Fitting a nanobody to an anti-sigma factor antagonist

How does a binder cover a surface that is greasy and charged at once? That was the problem at this site on an anti-sigma factor antagonist, where strands and loops placed nonpolar and aromatic side chains among acids and bases. Every structure and binding effect here was computed, and none was measured.

The target sequence was: MTPDAHDRAAPRNGDAAAGTGPPPGALPGRAAPSAPPPANRYAYTRRTGPYTVVVVAGEIDVASADLLADHLTAAVGGPGAPDVLVDLREVAFLDCSGLRVLCRAEATARAGGGRLRLVCDQPRMHRLLRAARLLGRFPPLADLPSAPPGAPPRGPSLK

The starting nanobody, the first lead, was: QVQLVETGGGLVQPGGSLRLSCTASGFTSSESVMHWVRQAPGKGLEWLSGIIVANDGTFYADSVKGRFTISRDNAKNTLYLQMNSLQPDDTAVYFCAKGRFGPNVKSFDYWGQGTQVTVSS

The predicted pose of the binder on its target:
Amino acid sequence: MTPDAHDRAAPRNGDAAAGTGPPPGALPGRAAPSAPPPANRYAYTRRTGPYTVVVVAGEIDVASADLLADHLTAAVGGPGAPDVLVDLREVAFLDCSGLRVLCRAEATARAGGGRLRLVCDQPRMHRLLRAARLLGRFPPLADLPSAPPGAPPRGPSLK
Amino acid sequence: QVQLVETGGGLVQPGGSLRLSCTASGFTSSESVMHWVRQAPGKGLEWLSGIIVANDGTFYADSVKGRFTISRDNAKNTLYLQMNSLQPDDTAVYFCAKGRFGPNVKSFDYWGQGTQVTVSS
Repeated sequence: MTPDAHDRAAPRNGDAAAGTGPPPGALPGRAAPSAPPPANRYAYTRRTGPYTVVVVAGEIDVASADLLADHLTAAVGGPGAPDVLVDLREVAFLDCSGLRVLCRAEATARAGGGRLRLVCDQPRMHRLLRAARLLGRFPPLADLPSAPPGAPPRGPSLK
Repeated sequence: QVQLVETGGGLVQPGGSLRLSCTASGFTSSESVMHWVRQAPGKGLEWLSGIIVANDGTFYADSVKGRFTISRDNAKNTLYLQMNSLQPDDTAVYFCAKGRFGPNVKSFDYWGQGTQVTVSS
């Protein structure tokens, strides 16, 4: 029965994400860059020239911080020295859970010889960073930096 | 000029399905997010779903996850919303919009005129 959609249910039984580790004998992730997780309502990840950009939105609290953390872990865990930008300009709320995830990711990026910077242009986010004494660690950028010459852009953005 | 035009609204019975379309003209930005938003009678705007033009990543409000599916056809500059298992409280005007990532409808730059969806017996 070739065209039967009922027999061709989405490969639910092929979705073995839970509990599946690397096969025995697999090299630890030395040569395999982390693929970004799928987009969710709080975060997605894209490449922009030499940068890995994690775009964040909504309310980041204890209920959502792990979904942001998945993206940050993948962004800072790739080969080479990561250059990560976390775009917070659409974040409505960020609490201690979110700050801890950002701090952990920044520390990981630095340990790998890279960096993690924040993009935020809202005065309330600046006040939050100041109150948490993080402005020295995360001096915020108002906008995404331009890609260096020679980086292949995705294509022109039309406004 | 950027214009977004929704089609596909109408009357449907509870439990039914409907597919909305939104045709864009005048531009498409590969770094944009396209969204569906609705407004029920006498209510405010409710963000439903978005799709990231650059990589077709999708995201949904909890209220519609599992019932609604956003998609698009880049070659036709067309955004779709497949709506299944419709109930009377899905009755609303449905808008497509272009904006930034996330559910903040006040930050969206361009809006369609809306299409009416009515779910009733």

Numbering ran sequentially along each chain rather than by an antibody scheme. Initially, the binder's CDR2 rested Ile52 on target Tyr44 and Phe59 on target Asn40 and Arg41. From CDR3, Phe101 covered target Tyr42, Ala43, Tyr44, Val55, Val56 and Ala57, while Arg100 formed salt bridges with target Asp87 and Glu90. Each round mutated the current lead.

The first round, Thr58Pro in CDR2, ranked better and became the lead. Both side chains only grazed target Ala39, but the pose shifted. Proline restricts the backbone, which may have mattered, though the contacts offered no explanation.

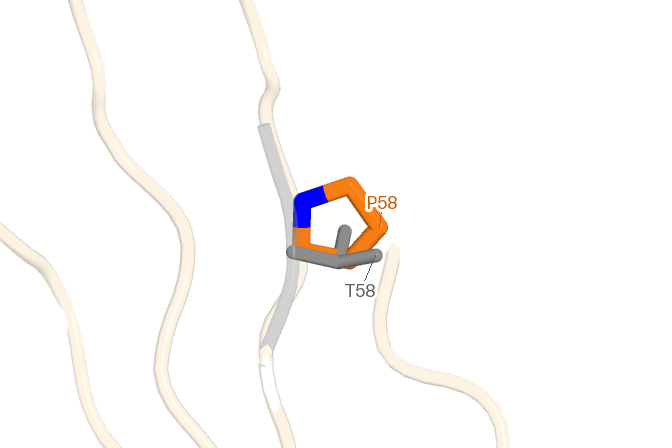
Thr58Pro, with the old binder laid onto the new pose, old side chain gray and new orange; target residues, blue in close-ups, were too distant to draw. Dashes in these pictures mark polar contacts in a single prediction; the text follows the consensus of the predictions, so the two can differ.

Ala54Glu/Pro103Thr was predicted to boost binding and was kept. In CDR2, alanine had made no lasting contact, whereas glutamate lay against target Arg46, plausibly helped by the opposite charges. In CDR3, position 103 traded light contact with target Ala57 and Gly58 for a brush with target Arg41. The binder moved, and its framework Asp62 lost a salt bridge to that arginine. Neither mutation could be credited alone.

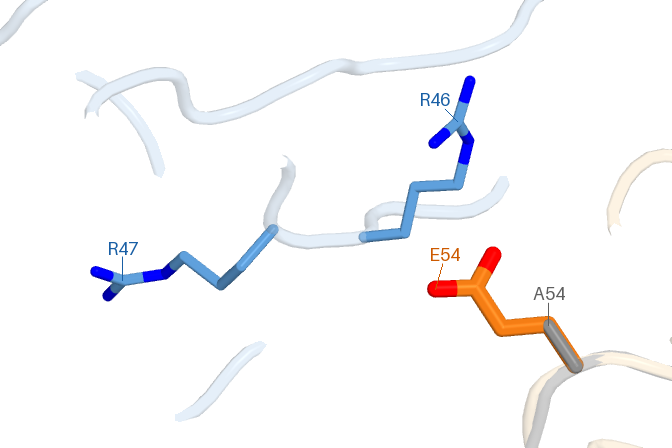
Ala54Glu near target Arg46 and Arg47, with the old binder laid onto the new pose.

Glu31Met/Thr103Glu/Lys106Asp ranked far worse. In CDR1, Glu31 had bridged to target Arg46, but neutral methionine merely skimmed target Tyr44 and Val55. Neither new CDR3 acid found a partner. As the pose changed, binder Phe101 gained target Arg41 but lost Val56, and binder Arg100 stopped packing against target Glu90.

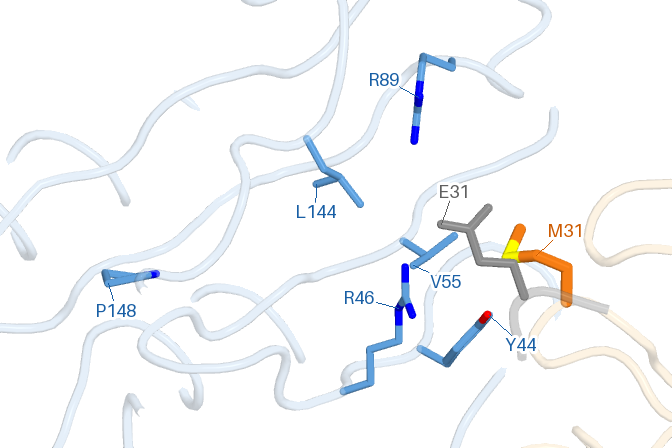
Glu31Met with target Tyr44, Arg46 and Val55.

The calculation strongly disfavored Ile52Met/Phe59Tyr/Phe108Asp. Binder Ile52 had leaned on target Tyr44 and binder Phe59 on target Ala39, Asn40 and Arg41, while CDR3's Phe108 had no stable partner. The variant could not be placed reliably, so disrupted packing was only a possibility.

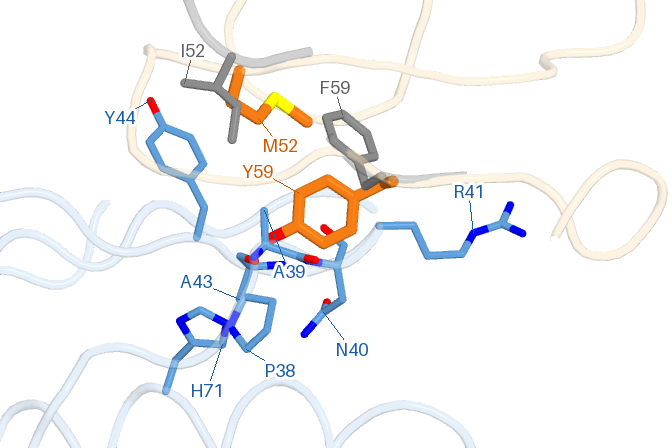
Phe59Tyr and Ile52Met laid onto the earlier pose, near target Ala39, Asn40, Arg41 and Tyr44.

In round five, Lys106Leu/Phe108Arg was predicted to bind much worse. Neither original CDR3 residue had held the target steadily, and no dependable pose emerged. Perhaps they supported the loop's shape.

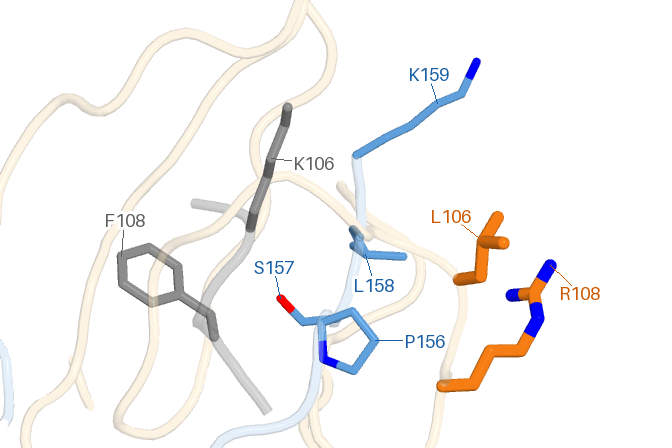
Phe108Arg and Lys106Leu laid onto the earlier pose, near target Pro156 through Lys159.

Lys106Val/Ser107Leu was far less likely to bind, by the model. Two polar residues without lasting target contacts became hydrophobic, and the binder's placement became uncertain. The contacts left this loss unexplained.

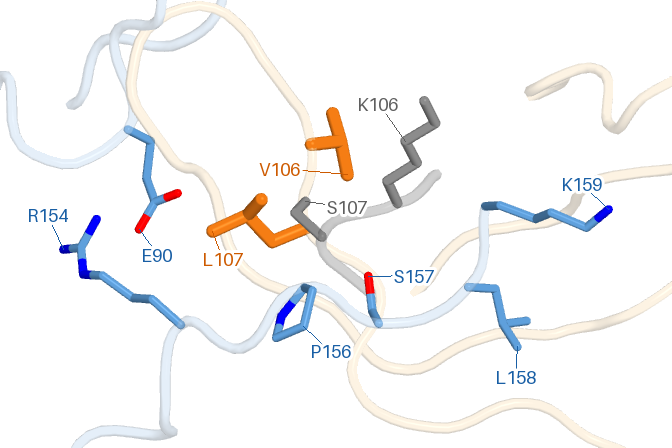
Lys106Val and Ser107Leu laid onto the earlier pose, near target Glu90, Arg154 and Pro156.

Arg100Trp/Gly102Leu was predicted to diminish binding sharply. Binder Arg100 had paired with target Glu90, and binder Gly102 had just reached target Ala57. Losing the charge or crowding the loop could have been responsible, but there was no trustworthy pose to inspect.

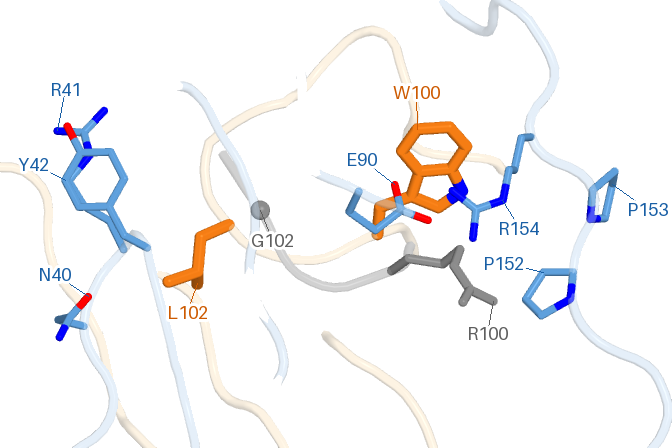
Arg100Trp and Gly102Leu laid onto the earlier pose, near target Arg41, Tyr42 and Glu90.

Next came Glu31Asn/Phe101Leu, which ranked far worse. It removed both the acid that bridged to target Arg46 and the ring covering the target's tyrosines, alanines and valines. Leucine is hydrophobic but lacks that broad, flat face. With the new pose unresolved, either loss might have mattered.

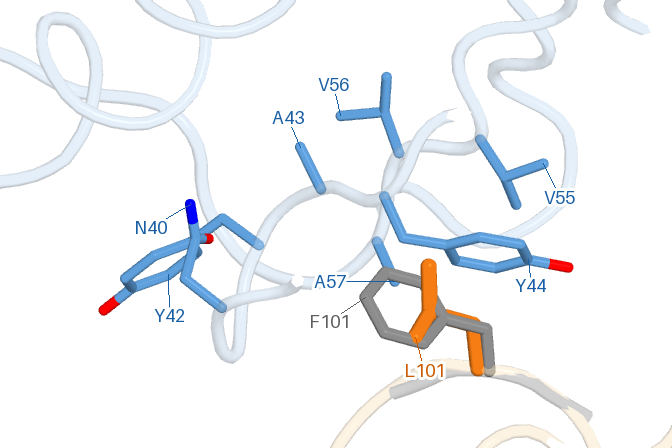
Phe101Leu laid onto the earlier pose, near target Tyr42, Tyr44, Val55 and Ala57.

Ile52Pro/Pro58Ala/Lys106Glu was heavily disfavored by the calculation. Binder Pro52 kept contact with target Tyr44 and added Ala39, binder Ala58 still grazed that alanine, and position 106 stayed unengaged. But the pose shifted, and binder Glu31 and Glu54 both lost hold of target Arg46, a plausible cause of the drop.

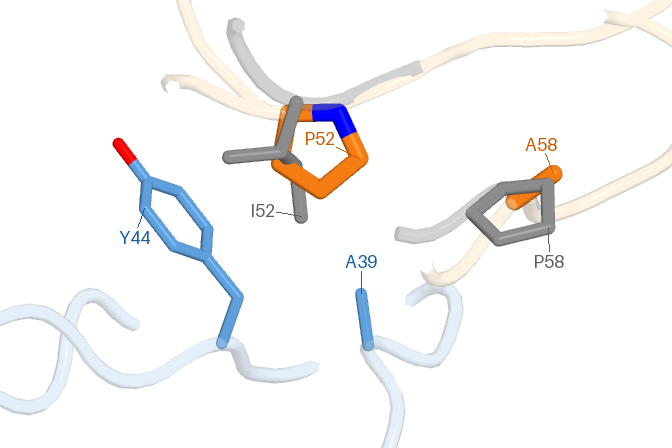
Ile52Pro and Pro58Ala near target Ala39 and Tyr44, with the old binder laid onto the new pose.

In round ten, Met34Leu/Pro58Thr/Ser107Arg was favored by the calculation and became the current lead, retaining Glu54 and Thr103. Where serine had lacked a partner, binder Arg107 formed a salt bridge with target Glu90 in an adjusted pose. Position 34 in CDR1 made no steady contact either way, and position 58, threonine once more, still brushed target Ala39. The new bridge was the most visible explanation, although it was never tested alone.

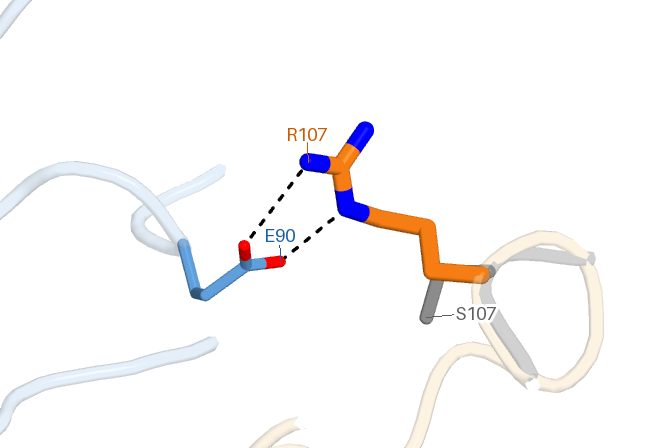
Ser107Arg near target Glu90, with the old binder laid onto the new pose.

Gly57Asn/Phe101Leu/Gly102Asp ranked far worse than this lead and gave no credible pose. Binder Gly57 and Gly102 had lightly touched target Ala39 and Ala57, respectively. Glycine permits unusual backbone turns, so replacing them may have compounded the loss of the aromatic ring.

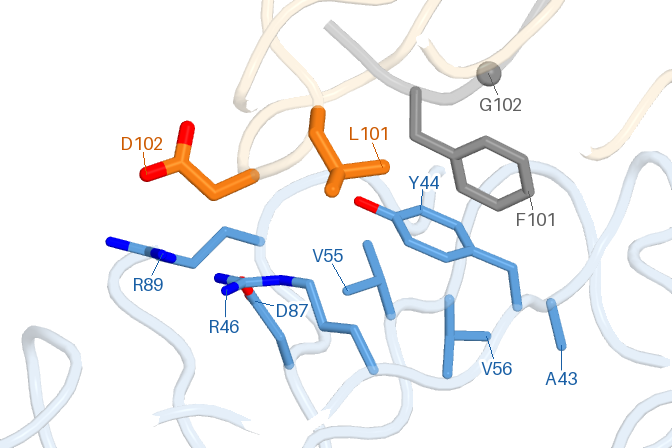
Phe101Leu and Gly102Asp laid onto the earlier pose, near target Tyr44, Val55, Asp87 and Arg89.

Asn55Met/Thr103Arg was predicted to bind worse. In a shifted pose, CDR2's Met55 settled against target Tyr44, which asparagine had only skimmed. Binder Arg103 gained a salt bridge to target Glu59 but put its positive charge near target Arg41, which threonine had brushed. Repulsion may have outweighed the added contacts.

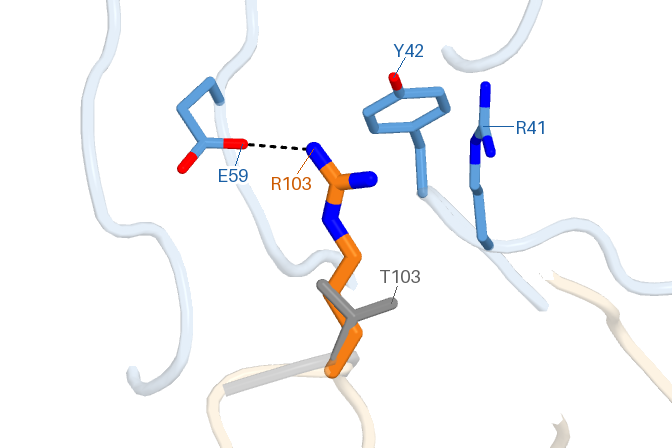
Thr103Arg with target Arg41, Tyr42 and Glu59.

With Arg100Tyr/Phe101Leu/Thr103Ile, the model found binding much less likely. The binder gave up a charge that paired with target Glu90, its broadly packed ring and a hydroxyl near target Arg41. No reliable pose showed what replaced those contacts.

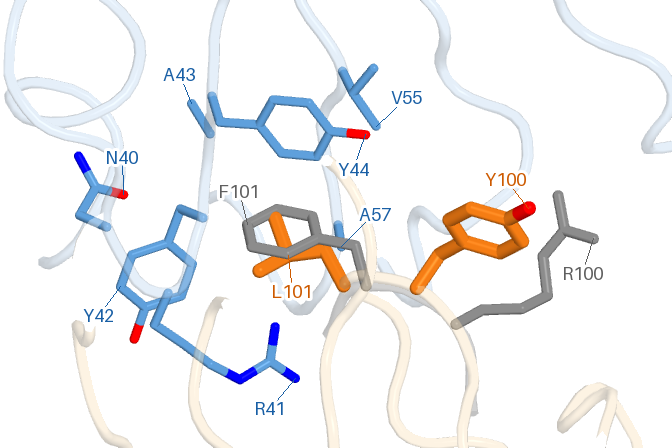
Phe101Leu and Arg100Tyr with target Arg41, Tyr42, Tyr44 and Val55.

Phe59Met/Arg100Tyr/Gly102Met ranked far worse, its placement uncertain. Binder Phe101 remained, but apparently could not compensate for losing the ring against target Asn40 and Arg41, a bridge to target Glu90 and the neighboring glycine together.

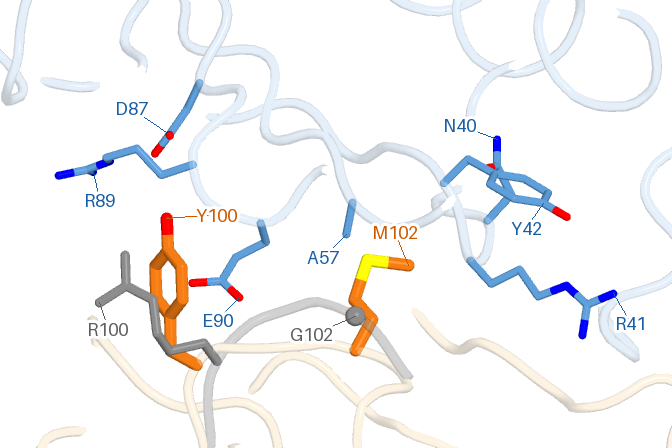
Arg100Tyr and Gly102Met laid onto the earlier pose, near target Ala57, Asp87, Arg89 and Glu90.

Arg100Gly, on its own, was predicted to diminish binding. Arginine had packed against target Glu90 and bridged to it, whereas glycine held nothing. The arginine therefore seemed worthwhile despite the like charge of target Arg89 nearby.

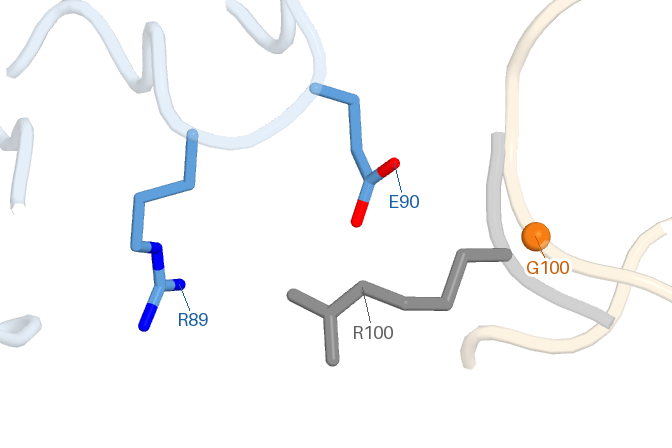
Arg100Gly with target Arg89 and Glu90.

Gly102Gln, also alone, was disfavored by the calculation. Glycine had scarcely met target Ala57, while glutamine rested on target Glu90. Added contact did not explain a loss; the loop may have needed glycine's small size or backbone freedom.

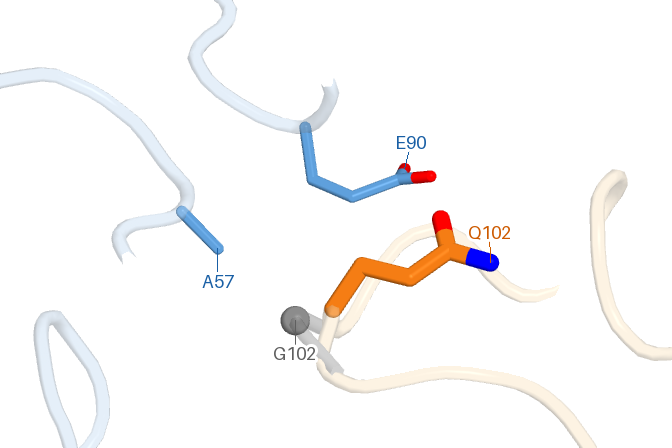
Gly102Gln with target Ala57 and Glu90.

Gly57Glu/Arg100Lys/Phe101Trp was predicted to bind far worse, and the model settled on no clear pose. Lysine preserved the charge that had met target Glu90, and tryptophan kept a ring for the nonpolar patch. Exact shape may have mattered, or the acid replacing a glycine near target Ala39 may have done the damage.

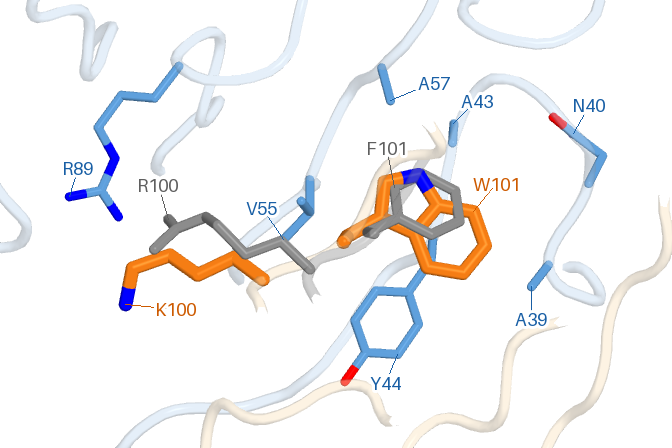
Phe101Trp and Arg100Lys with target Tyr44, Val55, Ala57 and Arg89.

Arg100Glu/Thr103Ile ranked far worse. The pose moved, and binder Glu100 still lay against target Glu90, but a salt bridge had become a meeting of two acids. Binder Ile103 grazed target Arg41 as threonine had, making repulsion the likelier cause.

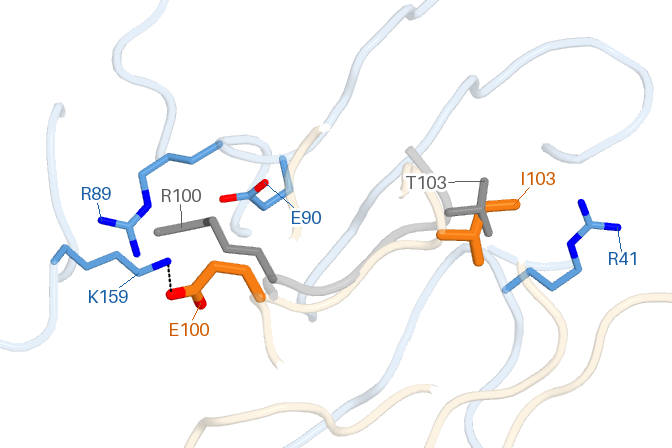
Arg100Glu and Thr103Ile with target Arg41, Arg89 and Glu90.

The best design was thus the lead from round ten. It carried Met34Leu/Ala54Glu/Pro103Thr/Ser107Arg, ranked far better than the start and had a confidently predicted interface.

Its sequence was: QVQLVETGGGLVQPGGSLRLSCTASGFTSSESVLHWVRQAPGKGLEWLSGIIVENDGTFYADSVKGRFTISRDNAKNTLYLQMNSLQPDDTAVYFCAKGRFGTNVKRFDYWGQGTQVTVSS

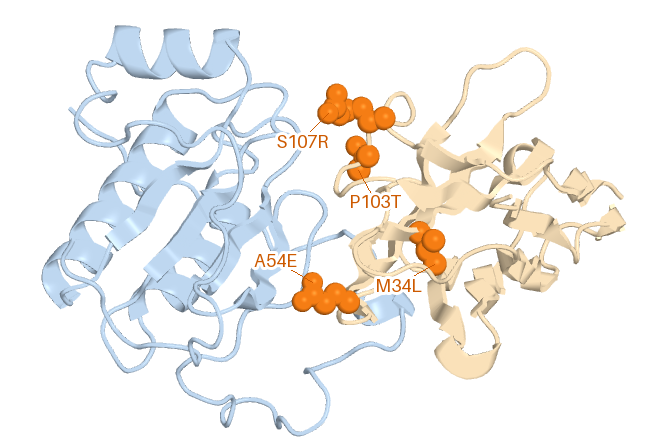
The final complex, target pale blue and binder pale orange, with side chains that differ from the start as orange spheres.

So what did this target want? The predictions favored a nonpolar center with matched charges around it. Binder Phe101 covered the patch around target Tyr44 and Val55, supported by binder Ile52 on that tyrosine and binder Phe59 on target Asn40 and Arg41. Every variant replacing one of these ranked far worse, though each carried other mutations. Around them, the favored design offered an acid at binder position 54 to target Arg46, and arginines at binder positions 100 and 107 to target Glu90, with the cleanest evidence at 100.

The predictions argued against removing or reversing that charge at 100 and against enlarging binder Gly102. More tentatively, they disfavored losing contact with target Arg46, placing a positive charge beside target Arg41, and replacing binder Lys106 or Phe108, even though neither held the target steadily.